User: The target is a bacterial 5-carboxymethyl-2-hydroxymuconate isomerase.

Its sequence: MGAEQNRPCQMPHFIIEAAGALDAPDDRQAAMTIVANVGAAQTFINGDDIKVRLYPCADFLALDGRTSFLHITVRLLAGRTAEQKEMLACALRDALDERFAKIQSISIEICDMDPVSYKKRLA

The starting minibinder: QHLSAEDYIALVRVYRRLARRARELGLPEERVEHYRRLAEQSRAGLRRAIERERRADGSGGGFAALLA

Co-folded model of the target and the binder:
């Protein structure tokens, strides 16, 4: 029972890079909202800790000739299992693929943050 | 602020797929049920989004039949 107080503090940042995609403001808002919903659905994430941001790429190159991609970097405090990370990554990839089928490449990476060097203050 | 009907359709589909994958991977049944519950919650959200969008533009949502 005490473990619930320790589980939700994962401090997740969802960082969306959109190249040749999500040009409409409504599409950017939908992408951020979908990412937040999927993140908050994970039992190891406290939804109140979620921050999502989106960077449209002014310039980009995909050597294989694709003209659009979406990449999400998720930064979480270390301590999640490989299975937890894989399921989150698959959920994000699949939700965005379902919503934005025309984006030619979607990739997700889950990255551990070191709890010693990650600090947060809320006002 | 609210997810659109189209957003919820994507979430319903993904959570159903995750429930199937959790079962295929042999994860504990509580994990399979977790994803099934998320799919159910997203379906309820879809019904609310369809009604919201009908009121806002005076047309019926086309997605209700997909979940019948």
């Amino acid at each position: 029972m005490g473990a619930e107080q320790n589980r939700p503090c994962q401090m997740p940042h969802f960082i969306i890079e959109a190249a040749g995609a999500l040009d409409a403001p409504d599409d950017r808002q939908a992408a951020m909202t979908i990412v937040a919903n999927v993140g908050a659905a994970q039992t190891f994430i406290n939804g109140d800790d979620i921050k999502v941001r989106l960077y449209p790429c002014a310039d980009f190159l995909a050597l294989d000739g694709r003209t659009s991609f979406l990449h999400i970097t998720v930064r979480l405090l270390a301590g999640r299992t490989a299975e937890q990370k894989e399921m989150l990554a698959c959920a994000l990839r699949d939700a965005l693929d379902e919503r934005f089928a025309k984006i030619q490449s979607i990739s997700i990476e889950i990255c551990d943050m070191d709890p010693v060097s990650y600090k947060k203050r809320l006002a | 602020q609210h997810l659109s009907a189209e957003d919820y359709i994507a979430l319903v589909r993904v959570y159903r797929r995750l429930a199937r994958r959790a079962r295929e991977l042999g994860l504990p049944e509580e994990r399979v049920e977790h994803y099934r519950r998320l799919a159910e919650q997203s379906r309820a959200g879809l019904r609310r989004a369809i009604e919201r969008e009908r009121r806002a533009d005076g047309s019926g949502g086309g997605f209700a039949a997909l979940l019948a």

What is the site like?

Reply: It is mostly helical. One side runs from target Ala30 to a loop at Thr43. On the other, the target's nonpolar Met87, Ala91 and Ala95 lie among charged Glu86, Asp94, Glu98 and Arg99. Every structure and outcome here is computed, and none is measured.

User: What does A10E do in the first round?

Reply: Predicted binding is much weaker. Ala10, in the binder's first helix, rests against target Glu98 and Arg99. The variant has no reliable placement, but glutamate plausibly crowds this spot and repels Glu98.

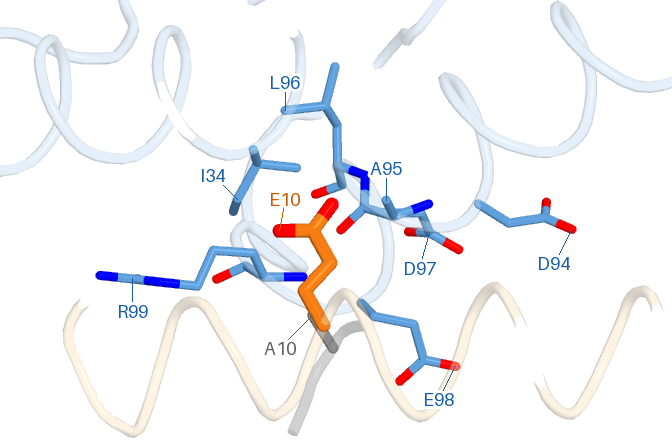
A10E overlaid on the earlier pose near target Glu98 and Arg99, with the old side chain gray, the new orange and target residues blue. In every panel, a dashed line is a polar contact in that particular model; the discussion ignores those that don't recur across predictions.

User: And L11H+L38I?

Reply: The pair greatly weakens predicted binding. Binder Leu11 touches target Asn37, and Leu38, in the binder's second helix, touches target Ala41. The new contacts are uncertain; either polar histidine or isoleucine's different branching could spoil the fit.

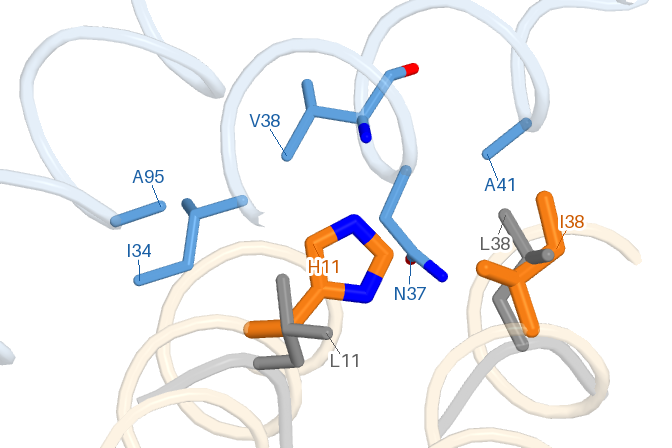
L11H+L38I overlaid on the earlier pose near target Asn37 and Ala41.

User: What about D7K?

Reply: Binding is predicted to be far weaker. Binder Asp7 lies against target Ile34 and forms a salt bridge with Arg99. Lysine probably turns that attraction into repulsion, though its placement is unresolved.

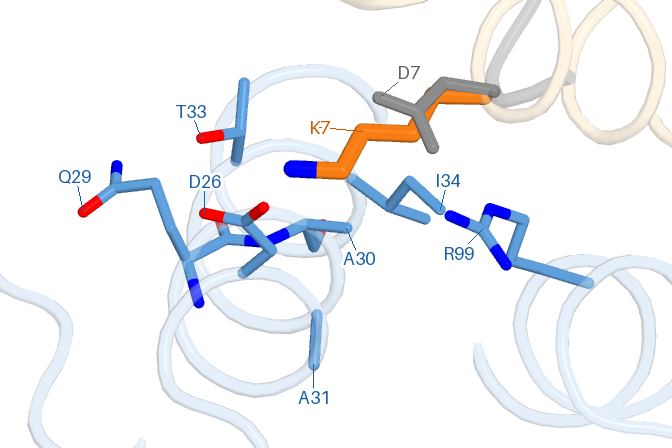
D7K overlaid on the earlier pose near target Ile34 and Arg99.

User: How does Y15N+L27M fare?

Reply: It gives much weaker predicted binding. Binder Tyr15 meets target Ala41, while the binder's loop residue Leu27 meets target Glu83. Asparagine may be too short to replace the ring, but with two edits and no dependable model, the cause stays open.

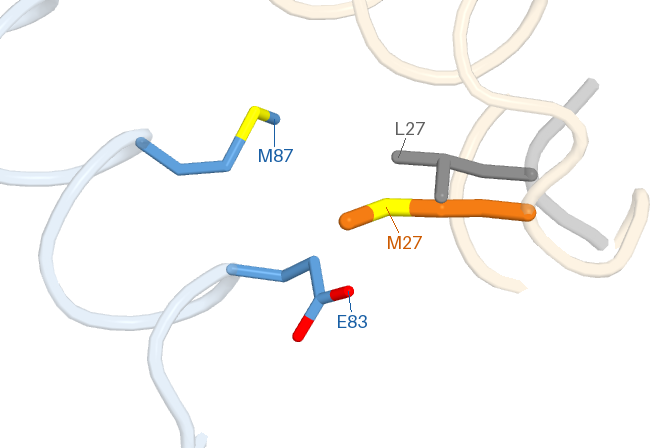
L27M beside target Glu83 and Met87.

User: What happens with A10G?

Reply: Predicted binding weakens sharply, and no convincing complex emerges. Glycine removes the methyl group facing target Glu98 and Arg99 and tends to loosen helices. Taken with A10E, this suggests a need for a small, helix-friendly side chain.

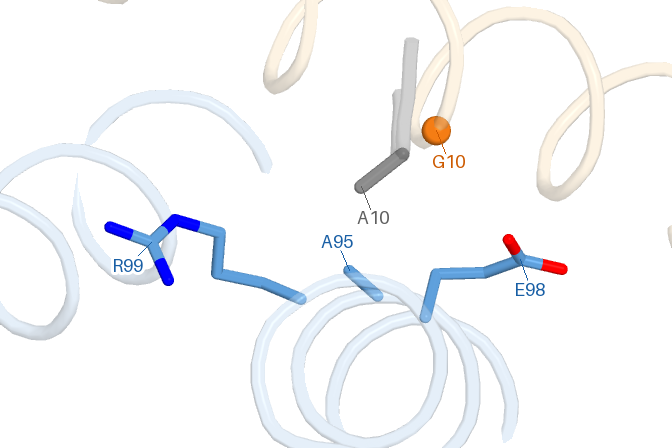
A10G beside target Ala95, Glu98 and Arg99.

User: And Y15V?

Reply: Predicted binding is far weaker. The variant's position is uncertain, but this edit isolates binder Tyr15. Valine, like asparagine, is shorter and may fail to reach target Ala41.

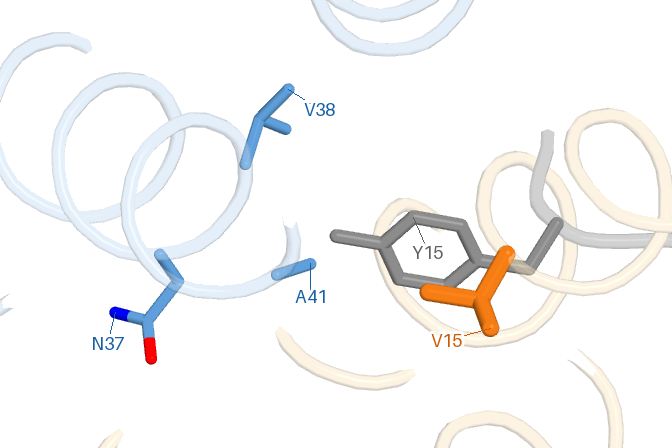
Y15V beside target Asn37, Val38 and Ala41.

User: What does I9V+F63Y do?

Reply: It strengthens predicted binding and becomes the best design so far. Binder position 9 is in the first helix and 63 is in a loop. Neither touches the target consistently before or after, so contacts do not explain the gain.

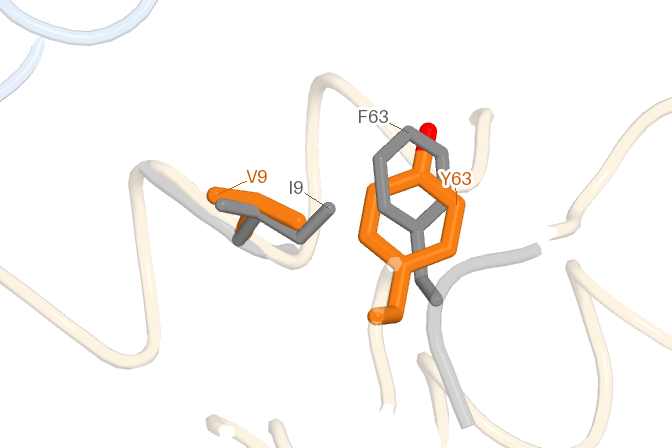
I9V+F63Y, with no target residue near enough to draw.

User: How about D7R+A10Y?

Reply: Against the new best design, predicted binding is much weaker, with no trustworthy arrangement. Arginine removes the acidic partner of target Arg99, while tyrosine adds bulk where alanine fits against target Glu98. Either could be responsible.

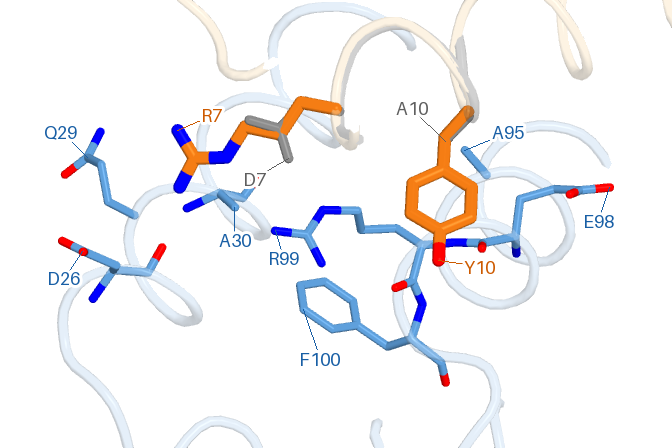
D7R+A10Y overlaid on the earlier pose near target Ala30, Glu98 and Arg99.

User: And E6A?

Reply: Predicted binding is stronger, so the edit stays. Binder Glu6 forms a salt bridge with target Arg99; alanine still touches it but gives up the charge pair. A hydrogen bond from binder Tyr15 to target Asn37 also goes. These losses do not explain the gain, though alanine may steady the helix.

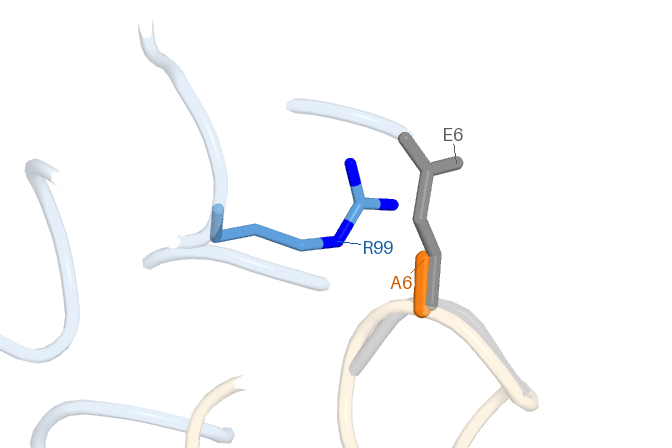
E6A beside target Arg99.

User: What comes of D7M+R31S?

Reply: Much weaker binding is predicted. Binder Met7 touches target Ala30, Thr33 and Ile34, but the bridge to Arg99 disappears, and binder Ala6 and Ala10 lose that arginine too. In the second helix, binder Ser31 keeps neither Arg31's contact with target Thr43 nor its bridge to Glu83. The added nonpolar contact apparently cannot offset the combined losses.

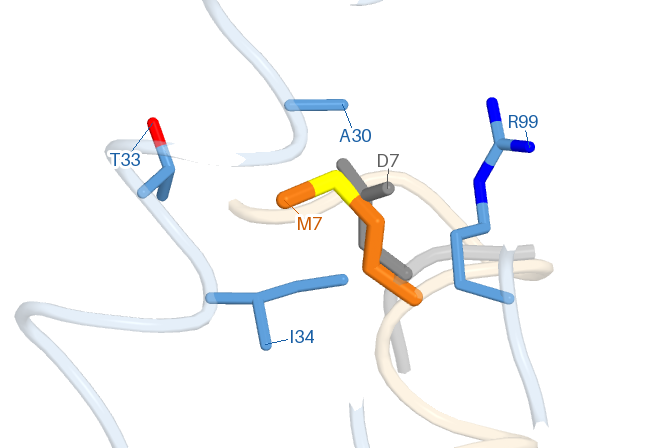
D7M beside target Ala30, Thr33, Ile34 and Arg99.

User: What about R21N+L38I?

Reply: This makes predicted binding far weaker. Binder Arg21 leans on target Met87, and binder Leu38 on target Ala41; their replacements cannot be placed reliably. Both rounds containing L38I fare poorly, which casts suspicion on isoleucine without isolating it.

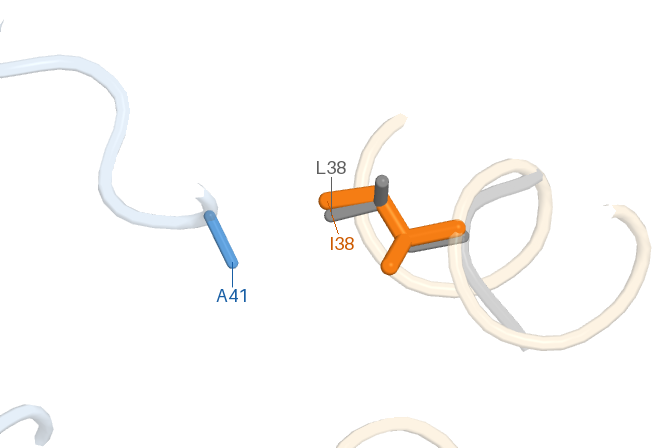
L38I overlaid on the earlier pose near target Ala41.

User: And L3Y+R13H?

Reply: Predicted binding comes out much weaker. In a binder loop, Tyr3 keeps leucine's contact with target Thr33 and adds a hydrogen bond to Asn37. Binder His13 trades arginine's salt bridge with target Glu98 for a hydrogen bond. Binder Asp7 also loses target Ile34, and binder Tyr35 its hydrogen bond to target Gln42. The lost charge pair is one plausible cause.

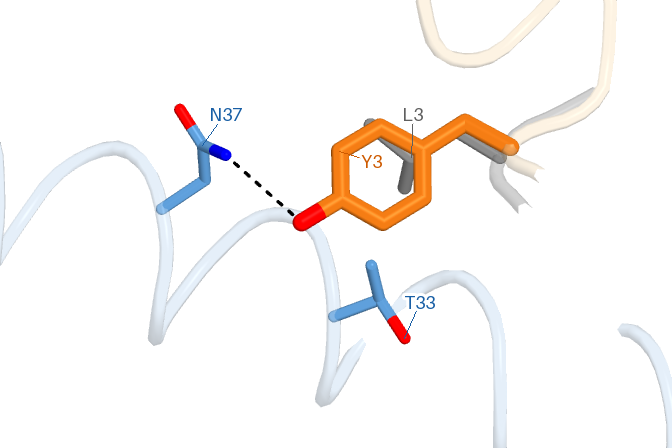
L3Y beside target Thr33 and Asn37.

User: How does R13K+R31E fare?

Reply: Predicted binding is stronger, and both edits carry forward. Binder Lys13 preserves the salt bridge to target Glu98. Binder Glu31 gives up the bridge to target Glu83 but adds a hydrogen bond to Thr43.

Elsewhere, binder Leu25 and Leu27 replace Arg21 against target Met87, and binder Ala10 reaches target Ala95, while contacts from binder Leu27 to target Glu83 and binder Tyr35 to target Gln42 go. Better nonpolar packing may contribute, but neither edit can be credited alone.

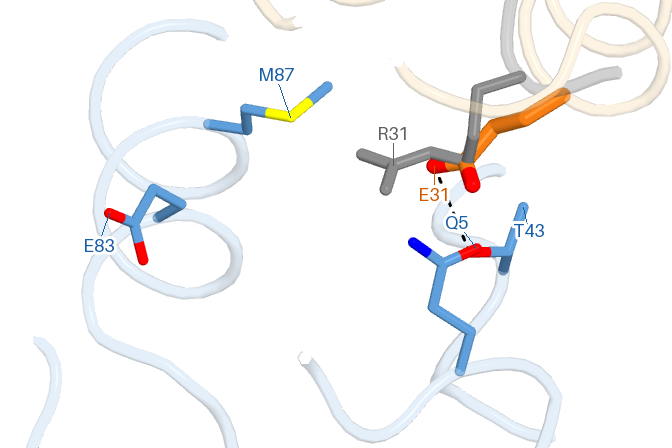
R31E beside target Thr43, Glu83 and Met87.

User: What does R23A do?

Reply: It leaves predicted binding about the same and is not kept. Neither side chain at this first-helix position steadily touches the target. Binder Leu25 loses target Met87, suggesting that this contact alone matters little.

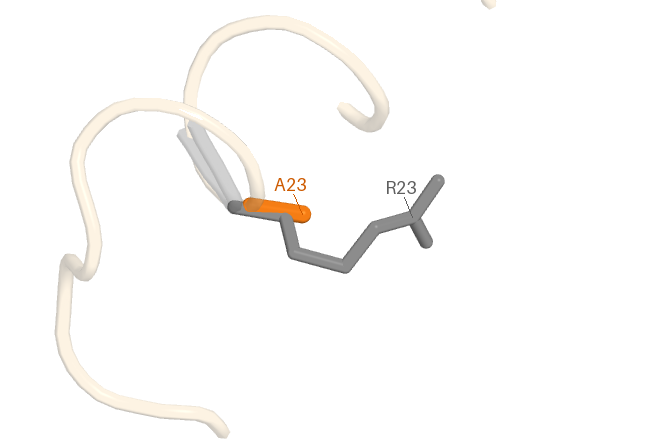
R23A, with no target residue near enough to draw.

User: And L18A+E31K?

Reply: Predicted binding becomes far weaker. Binder Leu18 covers target Met87 and Ala91, whereas alanine only grazes Met87. Binder Lys31 still hydrogen-bonds to target Thr43 but no longer rests against it. Binder Ala10 and Leu25 also lose target Ala95 and Met87, respectively. An underfilled nonpolar patch could explain this, as could the charge reversal.

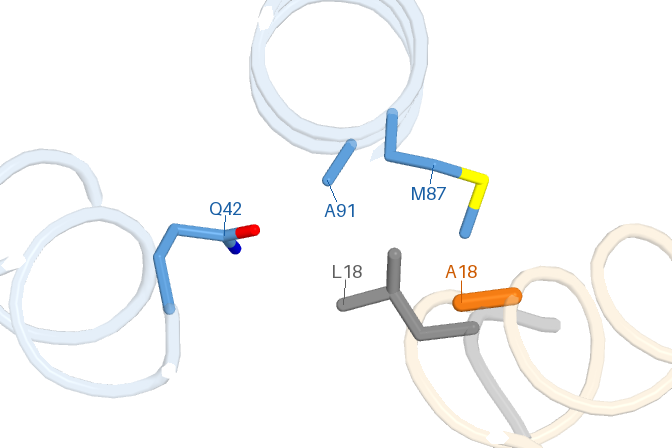
L18A beside target Gln42, Met87 and Ala91.

User: What about L18F+E31R?

Reply: The result is much weaker predicted binding. Binder Phe18 keeps target Ala91 but shifts from Met87 to Cys90. Binder Arg31 leaves target Thr43 for a salt bridge with Glu83. Binder Ala10, Val14 and Tyr15 lose their respective links to target Ala95, Ala91 and the Asn37 backbone. The ring may wedge the helix out of place, although the edits are not separated.

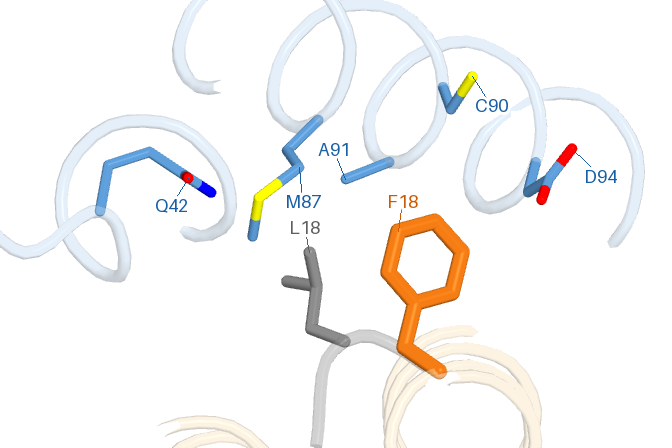
L18F beside target Met87, Cys90 and Ala91.

User: Which design is best overall?

Reply: The one carrying E6A+I9V+R13K+R31E+F63Y, whose predicted binding is far stronger than the start's, with a confidently modelled interface.

Its sequence: QHLSAADYVALVKVYRRLARRARELGLPEEEVEHYRRLAEQSRAGLRRAIERERRADGSGGGYAALLA

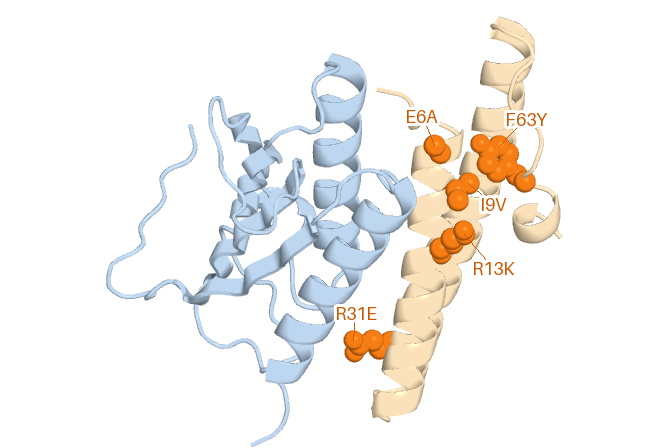
The final complex, with the target pale blue, the binder pale orange and side chains changed from the start as orange spheres.

User: What does this target want from a binder?

Reply: The predictions favor a helix with a nonpolar face edged by complementary charges. Binder Ala10, Val14 and Leu18 cover target Ala95, Ala91 and Met87, while binder Asp7, Lys13 and Arg17 pair with target Arg99, Glu98 and Asp94, respectively. Binder Tyr15 spans target Asn37 and Ala41. From the second helix, binder Glu31 hydrogen-bonds to target Thr43, and binder His34 and Leu38 engage target Ala41.

Single edits give the clearest guidance for the binder: keep alanine at 6 and 10, aspartate at 7 and tyrosine at 15, and avoid lysine at 7, glutamate or glycine at 10, and valine at 15. Less certainly, paired edits favor a positive charge at 13, glutamate at 31 and leucine at 11, 18 and 38, with neither alanine nor a bulky ring at 18.